A nanobody against a Mucor chromo shadow domain protein

A tyrosine on the target's last helix sits in the middle of this site, with an isoleucine and a leucine on the same face and charged side chains around them. The target is a chromo shadow domain-containing protein from Mucor circinelloides f. lusitanicus, and the binder is a 119-residue nanobody. All structures and outcomes here are computed predictions, and none comes from an assay.

Target sequence: MKKNMEHIPDYMVKLGYQFPTHWPNKKTEWDVDVKKVCVQASPIDAKVRFTYLEWNNGEKTIHSMKEAHEMIPEKLIHYYEERLQFV

Starting binder: QVQLVESGGGLVQAGGSLRLSCAASGSIGDFDLMGWYRQAPGKQRELVATIFSDDSMYYADSVKGRFTISRDNAKNTVYLQMNSLKPEDTAVYYCRHLAISGDIVYSYWGQGTQVTVSS

Backbone model:
């Protein structure tokens, strides 16, 4: 818990994102209730990333990439497609 | 630069199987996802299956239970095993590599391989 906080950008903390203590384990609840998805690299290690979720009820939570891949892969793929670098 | 080369497409009867391969030139060890898309005549390109760098997998509903994505890191290759093929699976199949470096997302596409399923 505290070990991971150094990986969270100050900007995200100021926006109210927190690691959850309890959160839905059902994929259908994530598919329905997740409003916004963002992926950000750690400011101290570019190989470490977390998924930042805003829920329909206004709550903001931080999740591992593995959990996000398992729960909302389509939303993540869509998020990446919106941010493509065209070279 | 990454180049992707698909192979394994062809003509097959309904109920048959094909195994698609996507070989990458260059290192893809830090990819965030590899996936397969398909485009049938007159339709938009659609996502079929994805494998993430942590081996989590996604399948479109239309292919769940019939298709399996896998990878071989030693060969820099991603596979799509397609079983119980149906005529509606007829399409050009494209391999896609997405890599995220910092906040930048890079996308590479293969040239595509034709899969034709006859009734």
């Amino acid at each position: 818990m505290k070990k991971n906080m150094e990986h969270i950008p100050d900007y995200m903390v100021k926006l109210g994102y927190q690691f959850p203590t309890h959160w839905p384990n059902k994929k259908t609840e994530w598919d329905v209730d997740v409003k916004k998805v963002c992926v950000q690299a750690s400011p101290i290690d570019a190989k470490v990333r977390f998924t930042y979720l805003e829920w329909n009820n206004g709550e903001k939570t931080i999740h591992s990439m593995k959990e996000a891949h398992e729960m909302i892969p389509e939303k993540l793929i869509h998020y990446y497609e919106e941010r493509l670098q065209f070279v | 630069q990454v180049q992707l080369v698909e192979s394994g497409g062809g003509l097959v009867q309904a109920g048959g199987s094909l195994r698609l391969s996507c070989a990458a030139s260059g290192s893809i060890g830090d990819f965030d996802l590899m996936g397969w898309y398909r485009q049938a005549p007159g339709k938009q390109r659609e996502l079929v299956a994805t494998i993430f760098s942590d081996d989590s997998m996604y399948y479109a509903d239309s292919v769940k239970g019939r298709f399996t994505i896998s990878r071989d890191n030693a060969k820099n290759t991603v596979y799509l095993q397609m079983n119980s093929l149906k005529p509606e699976d007829t399409a050009v199949y494209y391999c896609r590599h997405l890599a995220i470096s910092g906040d930048i997302v890079y996308s590479y596409w293969g040239q595509g391989t034709q899969v034709t399923v006859s009734s």

Numbering is sequential along each chain, without antibody conventions. That central tyrosine is target Tyr80, and binder Leu33, Ile100 and Val105 start out against it. In CDR2, binder Phe52 lies on target His69, Pro73 and Ile77, while binder Tyr37 and Arg96 engage target Glu81. Each step makes substitutions in the incumbent, the best binder so far.

1. The Ser56His + Val105Ile variant should bind more tightly than the starting design, and becomes the incumbent. In CDR2, Ser56 touches only target His69, whereas histidine also reaches Lys66 and Glu70. In CDR3, Ile105 keeps valine's packing on target Tyr80, Arg83 and Leu84, though the backbone hydrogen bond to Gln85 goes. Either larger side chain could be covering more surface.

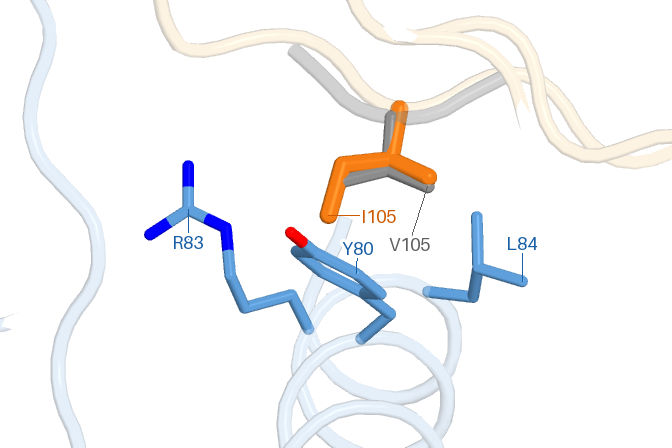
Val105Ile beside target Tyr80, Arg83 and Leu84, with the old side chain gray, the new one orange and target residues blue. Each close-up shows one of several predicted models, with close polar atoms joined by dashes; some don't hold up in repeat predictions, and the text doesn't count them.

2. In the modelled complex, Phe52Arg + Arg96Asn binds far less favorably than the incumbent. No reliable pose emerges, so I can only reason from what is removed: an aromatic ring on target His69, Pro73 and Ile77, and the salt bridge to target Glu81. Either loss could be costly.

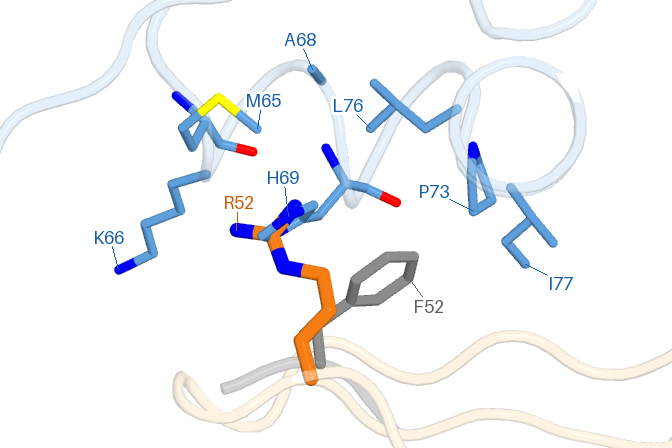
Phe52Arg, laid onto the earlier design's pose, with target residues including His69, Pro73 and Ile77.

3. After Phe52Leu + Gly102Ala, the binder's predicted hold is far looser, and its placement is again uncertain. Leucine keeps position 52 hydrophobic but lacks a flat ring. Gly102 in CDR3 makes a backbone hydrogen bond to target Arg49, and even a methyl group might disturb the loop there.

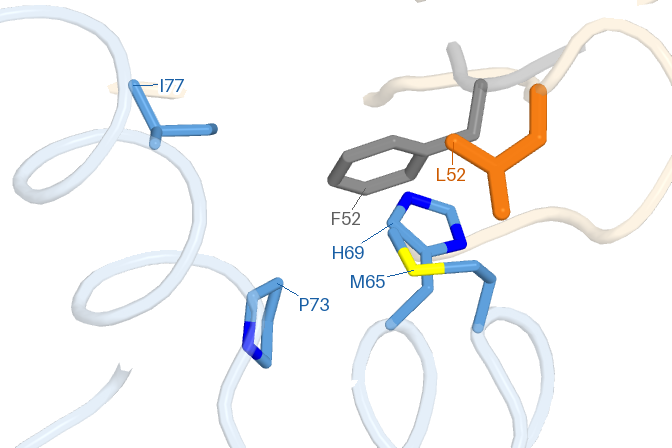
Phe52Leu with target Met65, His69, Pro73 and Ile77.

4. Phe52Ile + Asp103Gly against the incumbent: the variant is predicted to bind far more weakly. There is no dependable complex to inspect. Branched isoleucine may fit the ring's place poorly, and glycine may loosen CDR3 where the Asp103 backbone bonds to target Arg83.

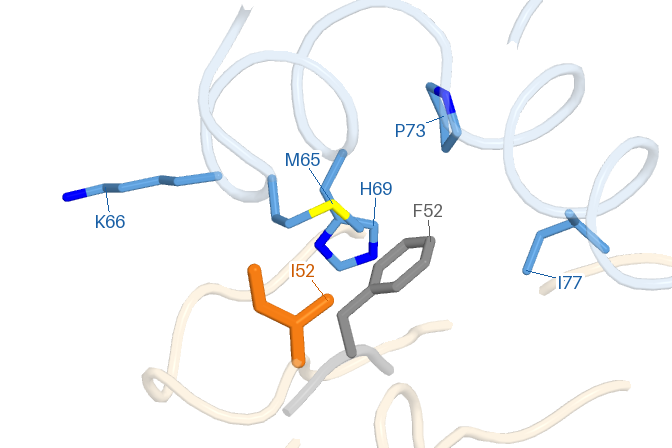
Phe52Ile with target Met65, Lys66, His69, Pro73 and Ile77.

5. The Asp54Trp + Ile105Val variant may well bind far less tightly, going by the prediction. Asp54 hydrogen-bonds to target His69, while tryptophan finds no lasting partner. Val105 keeps its packing and recovers the backbone bond to target Gln85, but binder Tyr37 loses target Glu81. I suspect the lost polar contacts, though the valine may contribute.

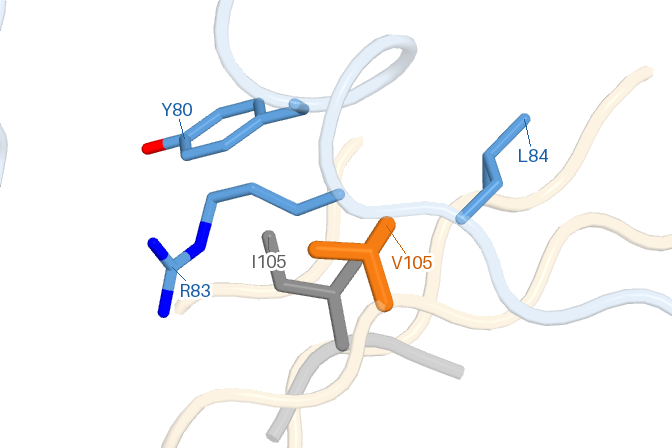
Ile105Val with target Tyr80, Arg83 and Leu84.

6. Carrying Thr50Val + Ser53Asp, the binder forms a stronger predicted interaction, and both CDR2 substitutions are kept. Valine packs on target Ile77 as threonine does, but swaps a hydroxyl for a methyl, which should suit a hydrocarbon neighbor. Asp53 only grazes target His69, where serine has no stable contact. The contacts change too little to assign credit.

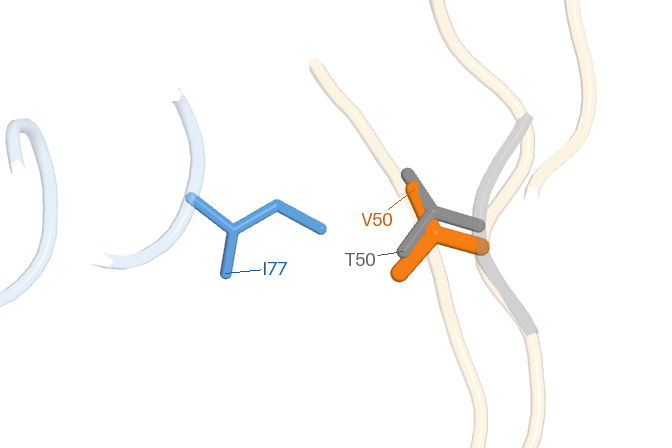
Thr50Val with target Ile77.

7. The Phe52Tyr + Ile105Leu + Tyr106Phe variant should bind less tightly than the incumbent. Tyr52 stays on target His69 and Pro73 and hydrogen-bonds to the Pro73 backbone, but gives up Ile77. Leu105 packs on target Tyr80, Arg83 and Leu84 without a backbone bond to Gln85, and Phe106 loses tyrosine's contacts with target Gln85 and Val87. A ring at 52 seems to preserve the pose, although this combination still costs something.

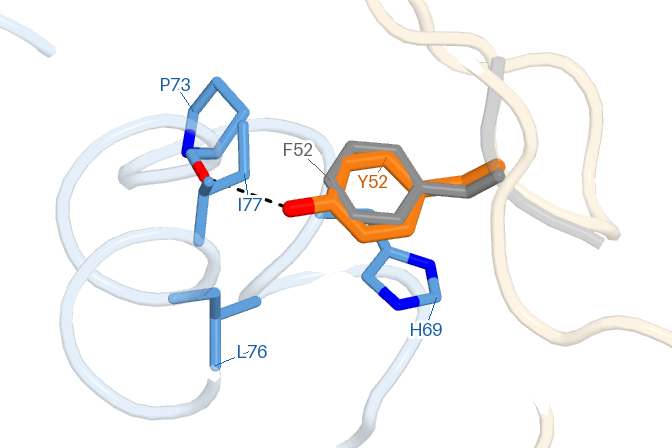
Phe52Tyr with target His69, Pro73, Leu76 and Ile77.

8. In the modelled complex, Phe31Val + Tyr106His + Ser107Ala binds more favorably, and becomes the incumbent. Val31 in CDR1 gives up phenylalanine's packing on target Lys47 and Arg49, His106 leaves target Gln85 and Val87, and Ala107 stays on target Leu84. The new contacts are elsewhere: binder Asp32 forms a salt bridge with Arg49, Phe52 reaches target Leu76, and Leu98 meets target Tyr80. Perhaps shedding bulk at the edges lets the center seat better.

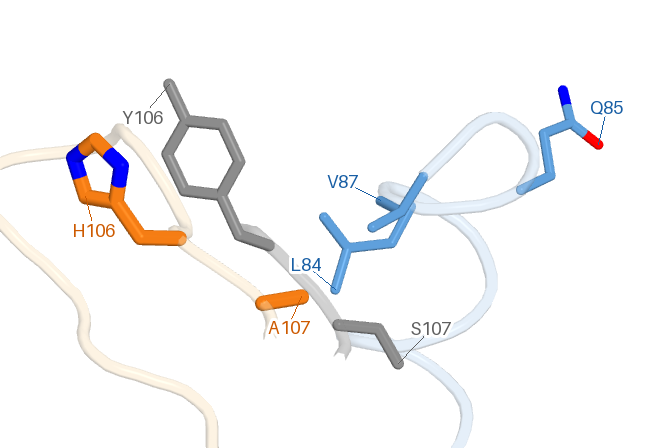
Ser107Ala and Tyr106His with target Leu84, Gln85 and Val87.

9. After Phe52Thr + Gly102Leu, the binder is expected to hold on far more loosely, and no convincing pose is found. Threonine is probably too short to span target His69, Pro73, Leu76 and Ile77 as the ring does. Gly102 brushes target Ala41, Ala46 and Arg49, where leucine may not fit.

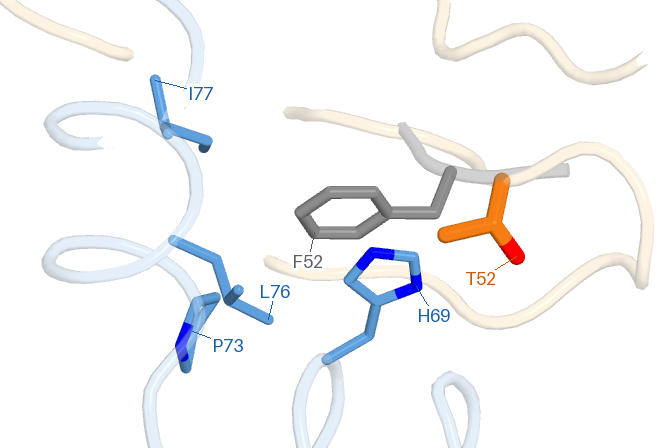
Phe52Thr with target His69, Pro73, Leu76 and Ile77.

10. Phe52Ile + Ile100Pro + Asp103Glu against the incumbent: predicted binding is far weaker. The docking arrangement is unresolved. Besides removing the ring, this step puts a backbone-constraining proline where Ile100 packs on target Arg49 and Tyr80. It also lengthens Asp103, which hydrogen-bonds to the backbone of target Ala41.

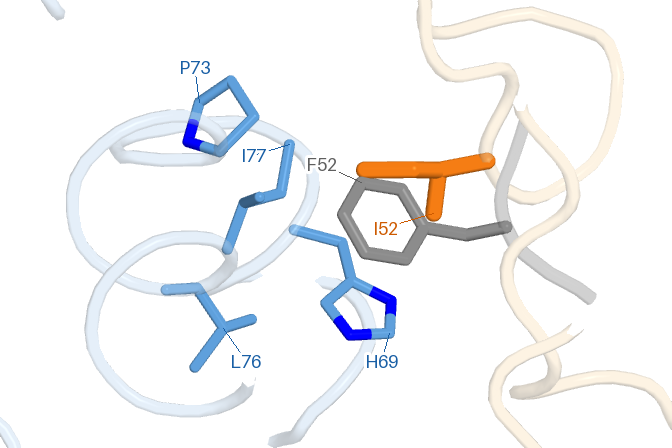
Phe52Ile with target His69, Pro73, Leu76 and Ile77.

11. The Phe52Leu + Asp54Tyr + Asp103Leu variant may well bind far less tightly, as modelled. It too lacks a trustworthy pose. The ring goes along with the carboxylates that bond to target His69 and Ala41, so the causes cannot be separated.

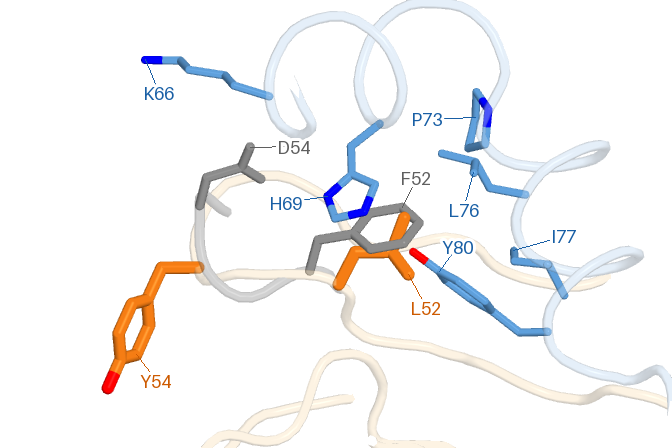
Phe52Leu and Asp54Tyr with target residues including His69, Pro73, Leu76 and Ile77.

12. Carrying His56Ser + Ile105Val + Ala107Ser, the binder forms a far weaker predicted interaction. All three return to their starting residues. Ser56 loses target Lys66 and Glu70, Val105 loses target Tyr80, and Ser107 hardly reaches target Leu84. Binder Leu98 also leaves Tyr80, which suggests that CDR3 sits less snugly on the helix.

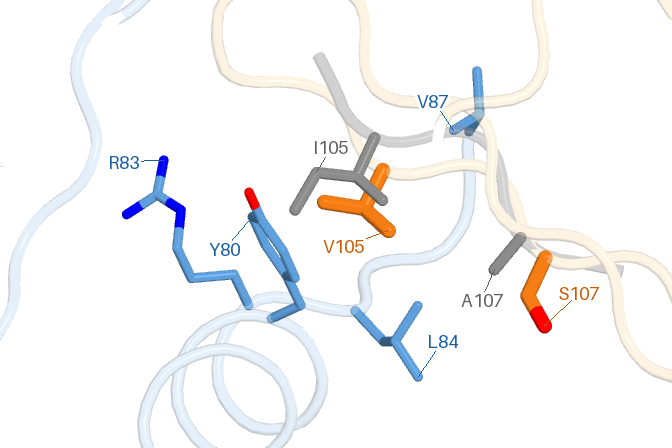
Ile105Val and Ala107Ser with target Tyr80, Arg83, Leu84 and Val87.

13. The Asp32Asn + Ala107Val variant should bind far less tightly. Neutral asparagine loses the salt bridge to target Arg49 and finds no replacement. Val107 adds target Phe86 to its Leu84 contact, but binder Leu98 comes off target Tyr80 and Phe52 off target Leu76. The missing charge, the extra bulk or both could be responsible.

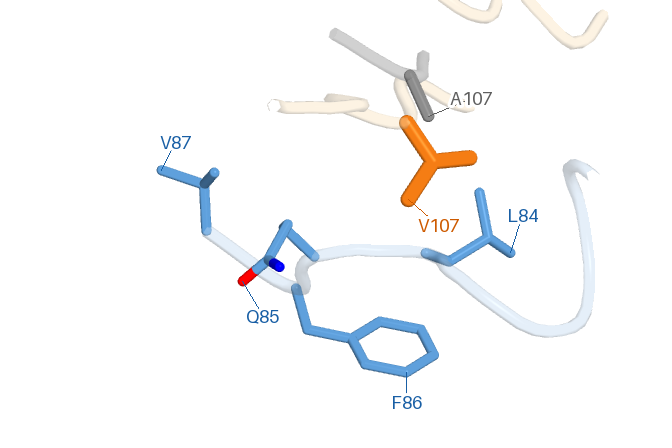
Ala107Val with target Leu84, Gln85, Phe86 and Val87.

14. In the model, Phe52Leu + His56Ser + Ile105Val binds far less favorably. Its position on the target is undetermined. Smaller side chains replace those on both the His69 patch and the Tyr80 patch of the target, plausibly weakening both at once.

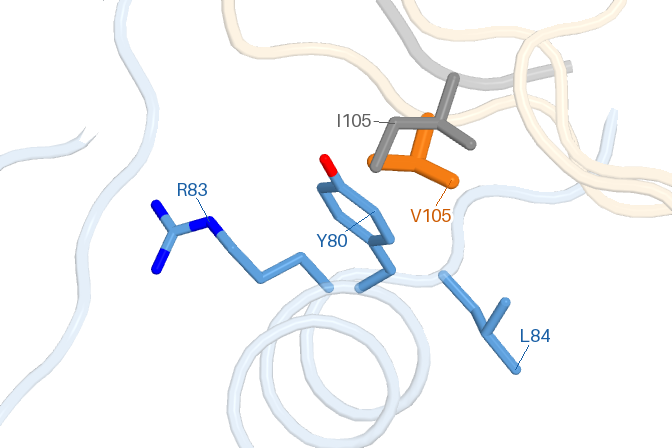
Ile105Val with target Tyr80, Arg83 and Leu84.

15. After His56Ser + Ala107Ser, the predicted hold is looser than the incumbent's. Ser56 again keeps only target His69, while Ser107 still packs on target Leu84. This is step 12 with Ile105 retained, and the loss is smaller, so isoleucine appears preferable to valine here, perhaps because it reaches target Tyr80.

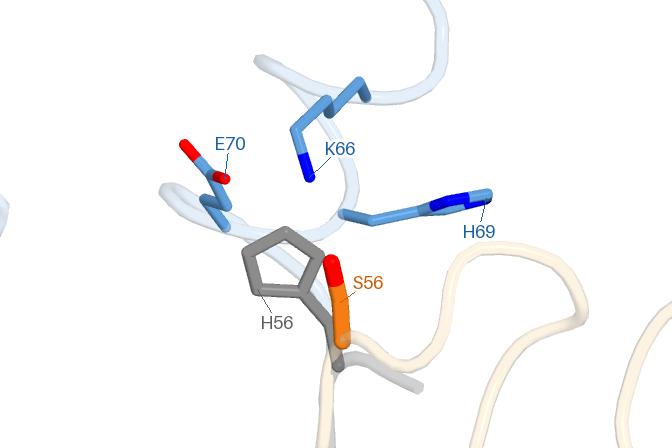
His56Ser with target Lys66, His69 and Glu70.

16. Asp32Glu + Ala107Ser against the incumbent: predicted binding is about the same, and the incumbent stays. The longer glutamate trades the salt bridge with target Arg49 for hydrogen bonds and packing with target His69 and Tyr80. Ser107 remains on target Leu84. Its tolerance here points to His56Ser as the main cost in step 15, unless glutamate is masking a penalty.

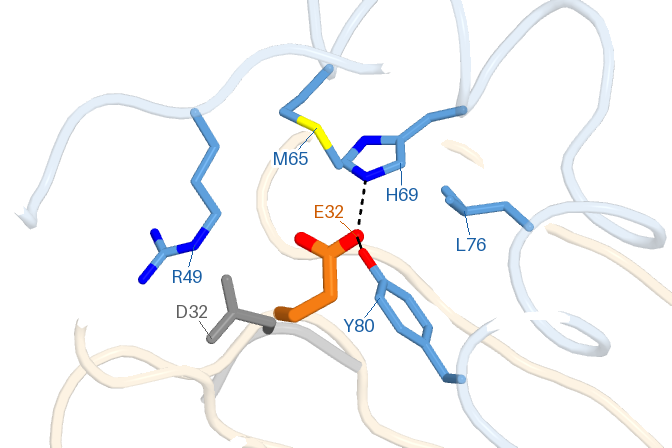
Asp32Glu with target residues including Arg49, His69 and Tyr80.

17. The Asp32Gln + Arg96Phe variant may well bind far less tightly, by the prediction. Gln32 only skims target Arg49, and Phe96, at the base of CDR3, has no steady contact in place of the link to target Glu81. Both salt bridges disappear with little in return, which is the likeliest explanation.

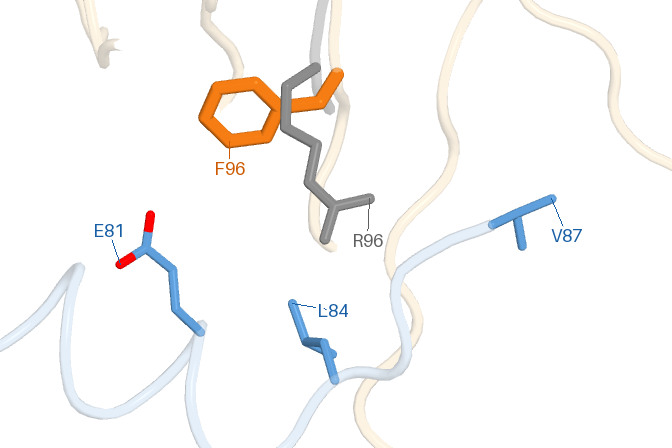
Arg96Phe with target Glu81, Leu84 and Val87.

18. Carrying Tyr58Ile + Arg96Ser + Leu98Ile, the binder forms a weaker predicted interaction. Ile58 in CDR2 keeps target Pro73 and Ile77 but loses tyrosine's hydrogen bond to Glu74. Ser96 exchanges the salt bridge with target Glu81 for contact with Leu84, and Ile98 adds Leu84 to its packing on target Tyr80. The pose shifts, and binder His56 leaves target Lys66 and Glu70. The added packing apparently does not repay these losses.

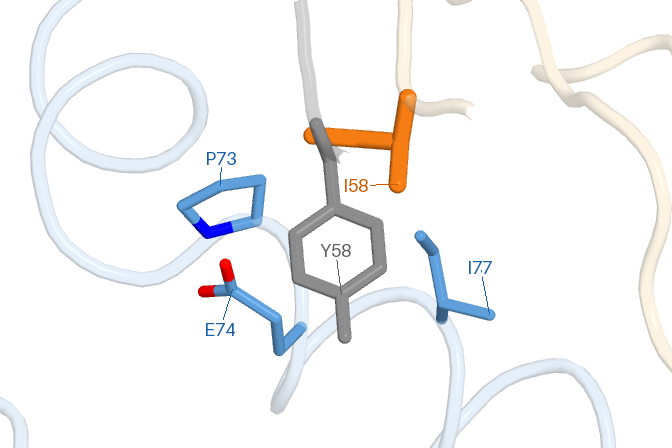
Tyr58Ile with target Pro73, Glu74 and Ile77.

The best design is the incumbent from step 8, with Phe31Val + Thr50Val + Ser53Asp + Ser56His + Val105Ile + Tyr106His + Ser107Ala. It is predicted to bind far better than the start, and its interface is modelled with confidence.

Final binder: QVQLVESGGGLVQAGGSLRLSCAASGSIGDVDLMGWYRQAPGKQRELVAVIFDDDHMYYADSVKGRFTISRDNAKNTVYLQMNSLKPEDTAVYYCRHLAISGDIIHAYWGQGTQVTVSS

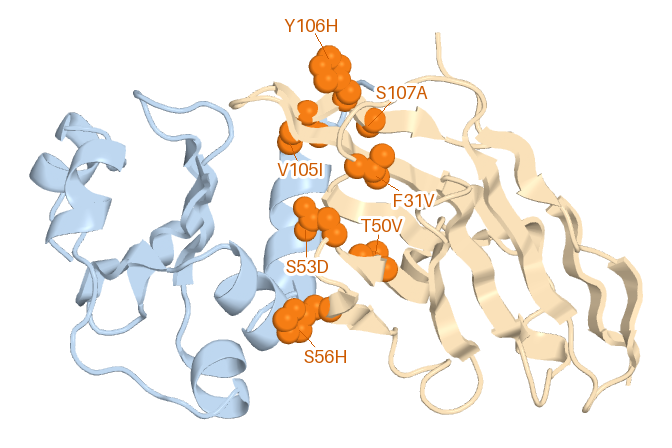
The final complex, target pale blue and binder pale orange, with side chains that differ from the start as orange spheres.

The predictions favor a binder that covers two neighboring patches on the target's helices. Over target His69, Pro73, Leu76 and Ile77, they favor phenylalanine at binder position 52. It is never changed alone, but every variant without an aromatic ring there lacks a reliable pose. Around it, the best design has Val50 on Ile77 and His56 reaching target Lys66 and Glu70. Over target Tyr80, Arg83 and Leu84, the preference is for aliphatic side chains, with binder Leu98, Ile100 and especially Ile105, and a small residue at 107.

Around these patches, the predictions favor complementary polar groups: binder Arg96 and Tyr37 for target Glu81, Tyr58 for Glu74, Asp54 for His69, and Asp103 for the Ala41 backbone. An acid is favored at binder position 32, whether aspartate facing target Arg49 or glutamate reaching His69 and Tyr80. They argue against neutralizing 32 or 96, shrinking 56 or 105, and putting large aromatics at 54, with weaker evidence against altering Gly102. Since every step combines substitutions, these remain inferences for individual positions.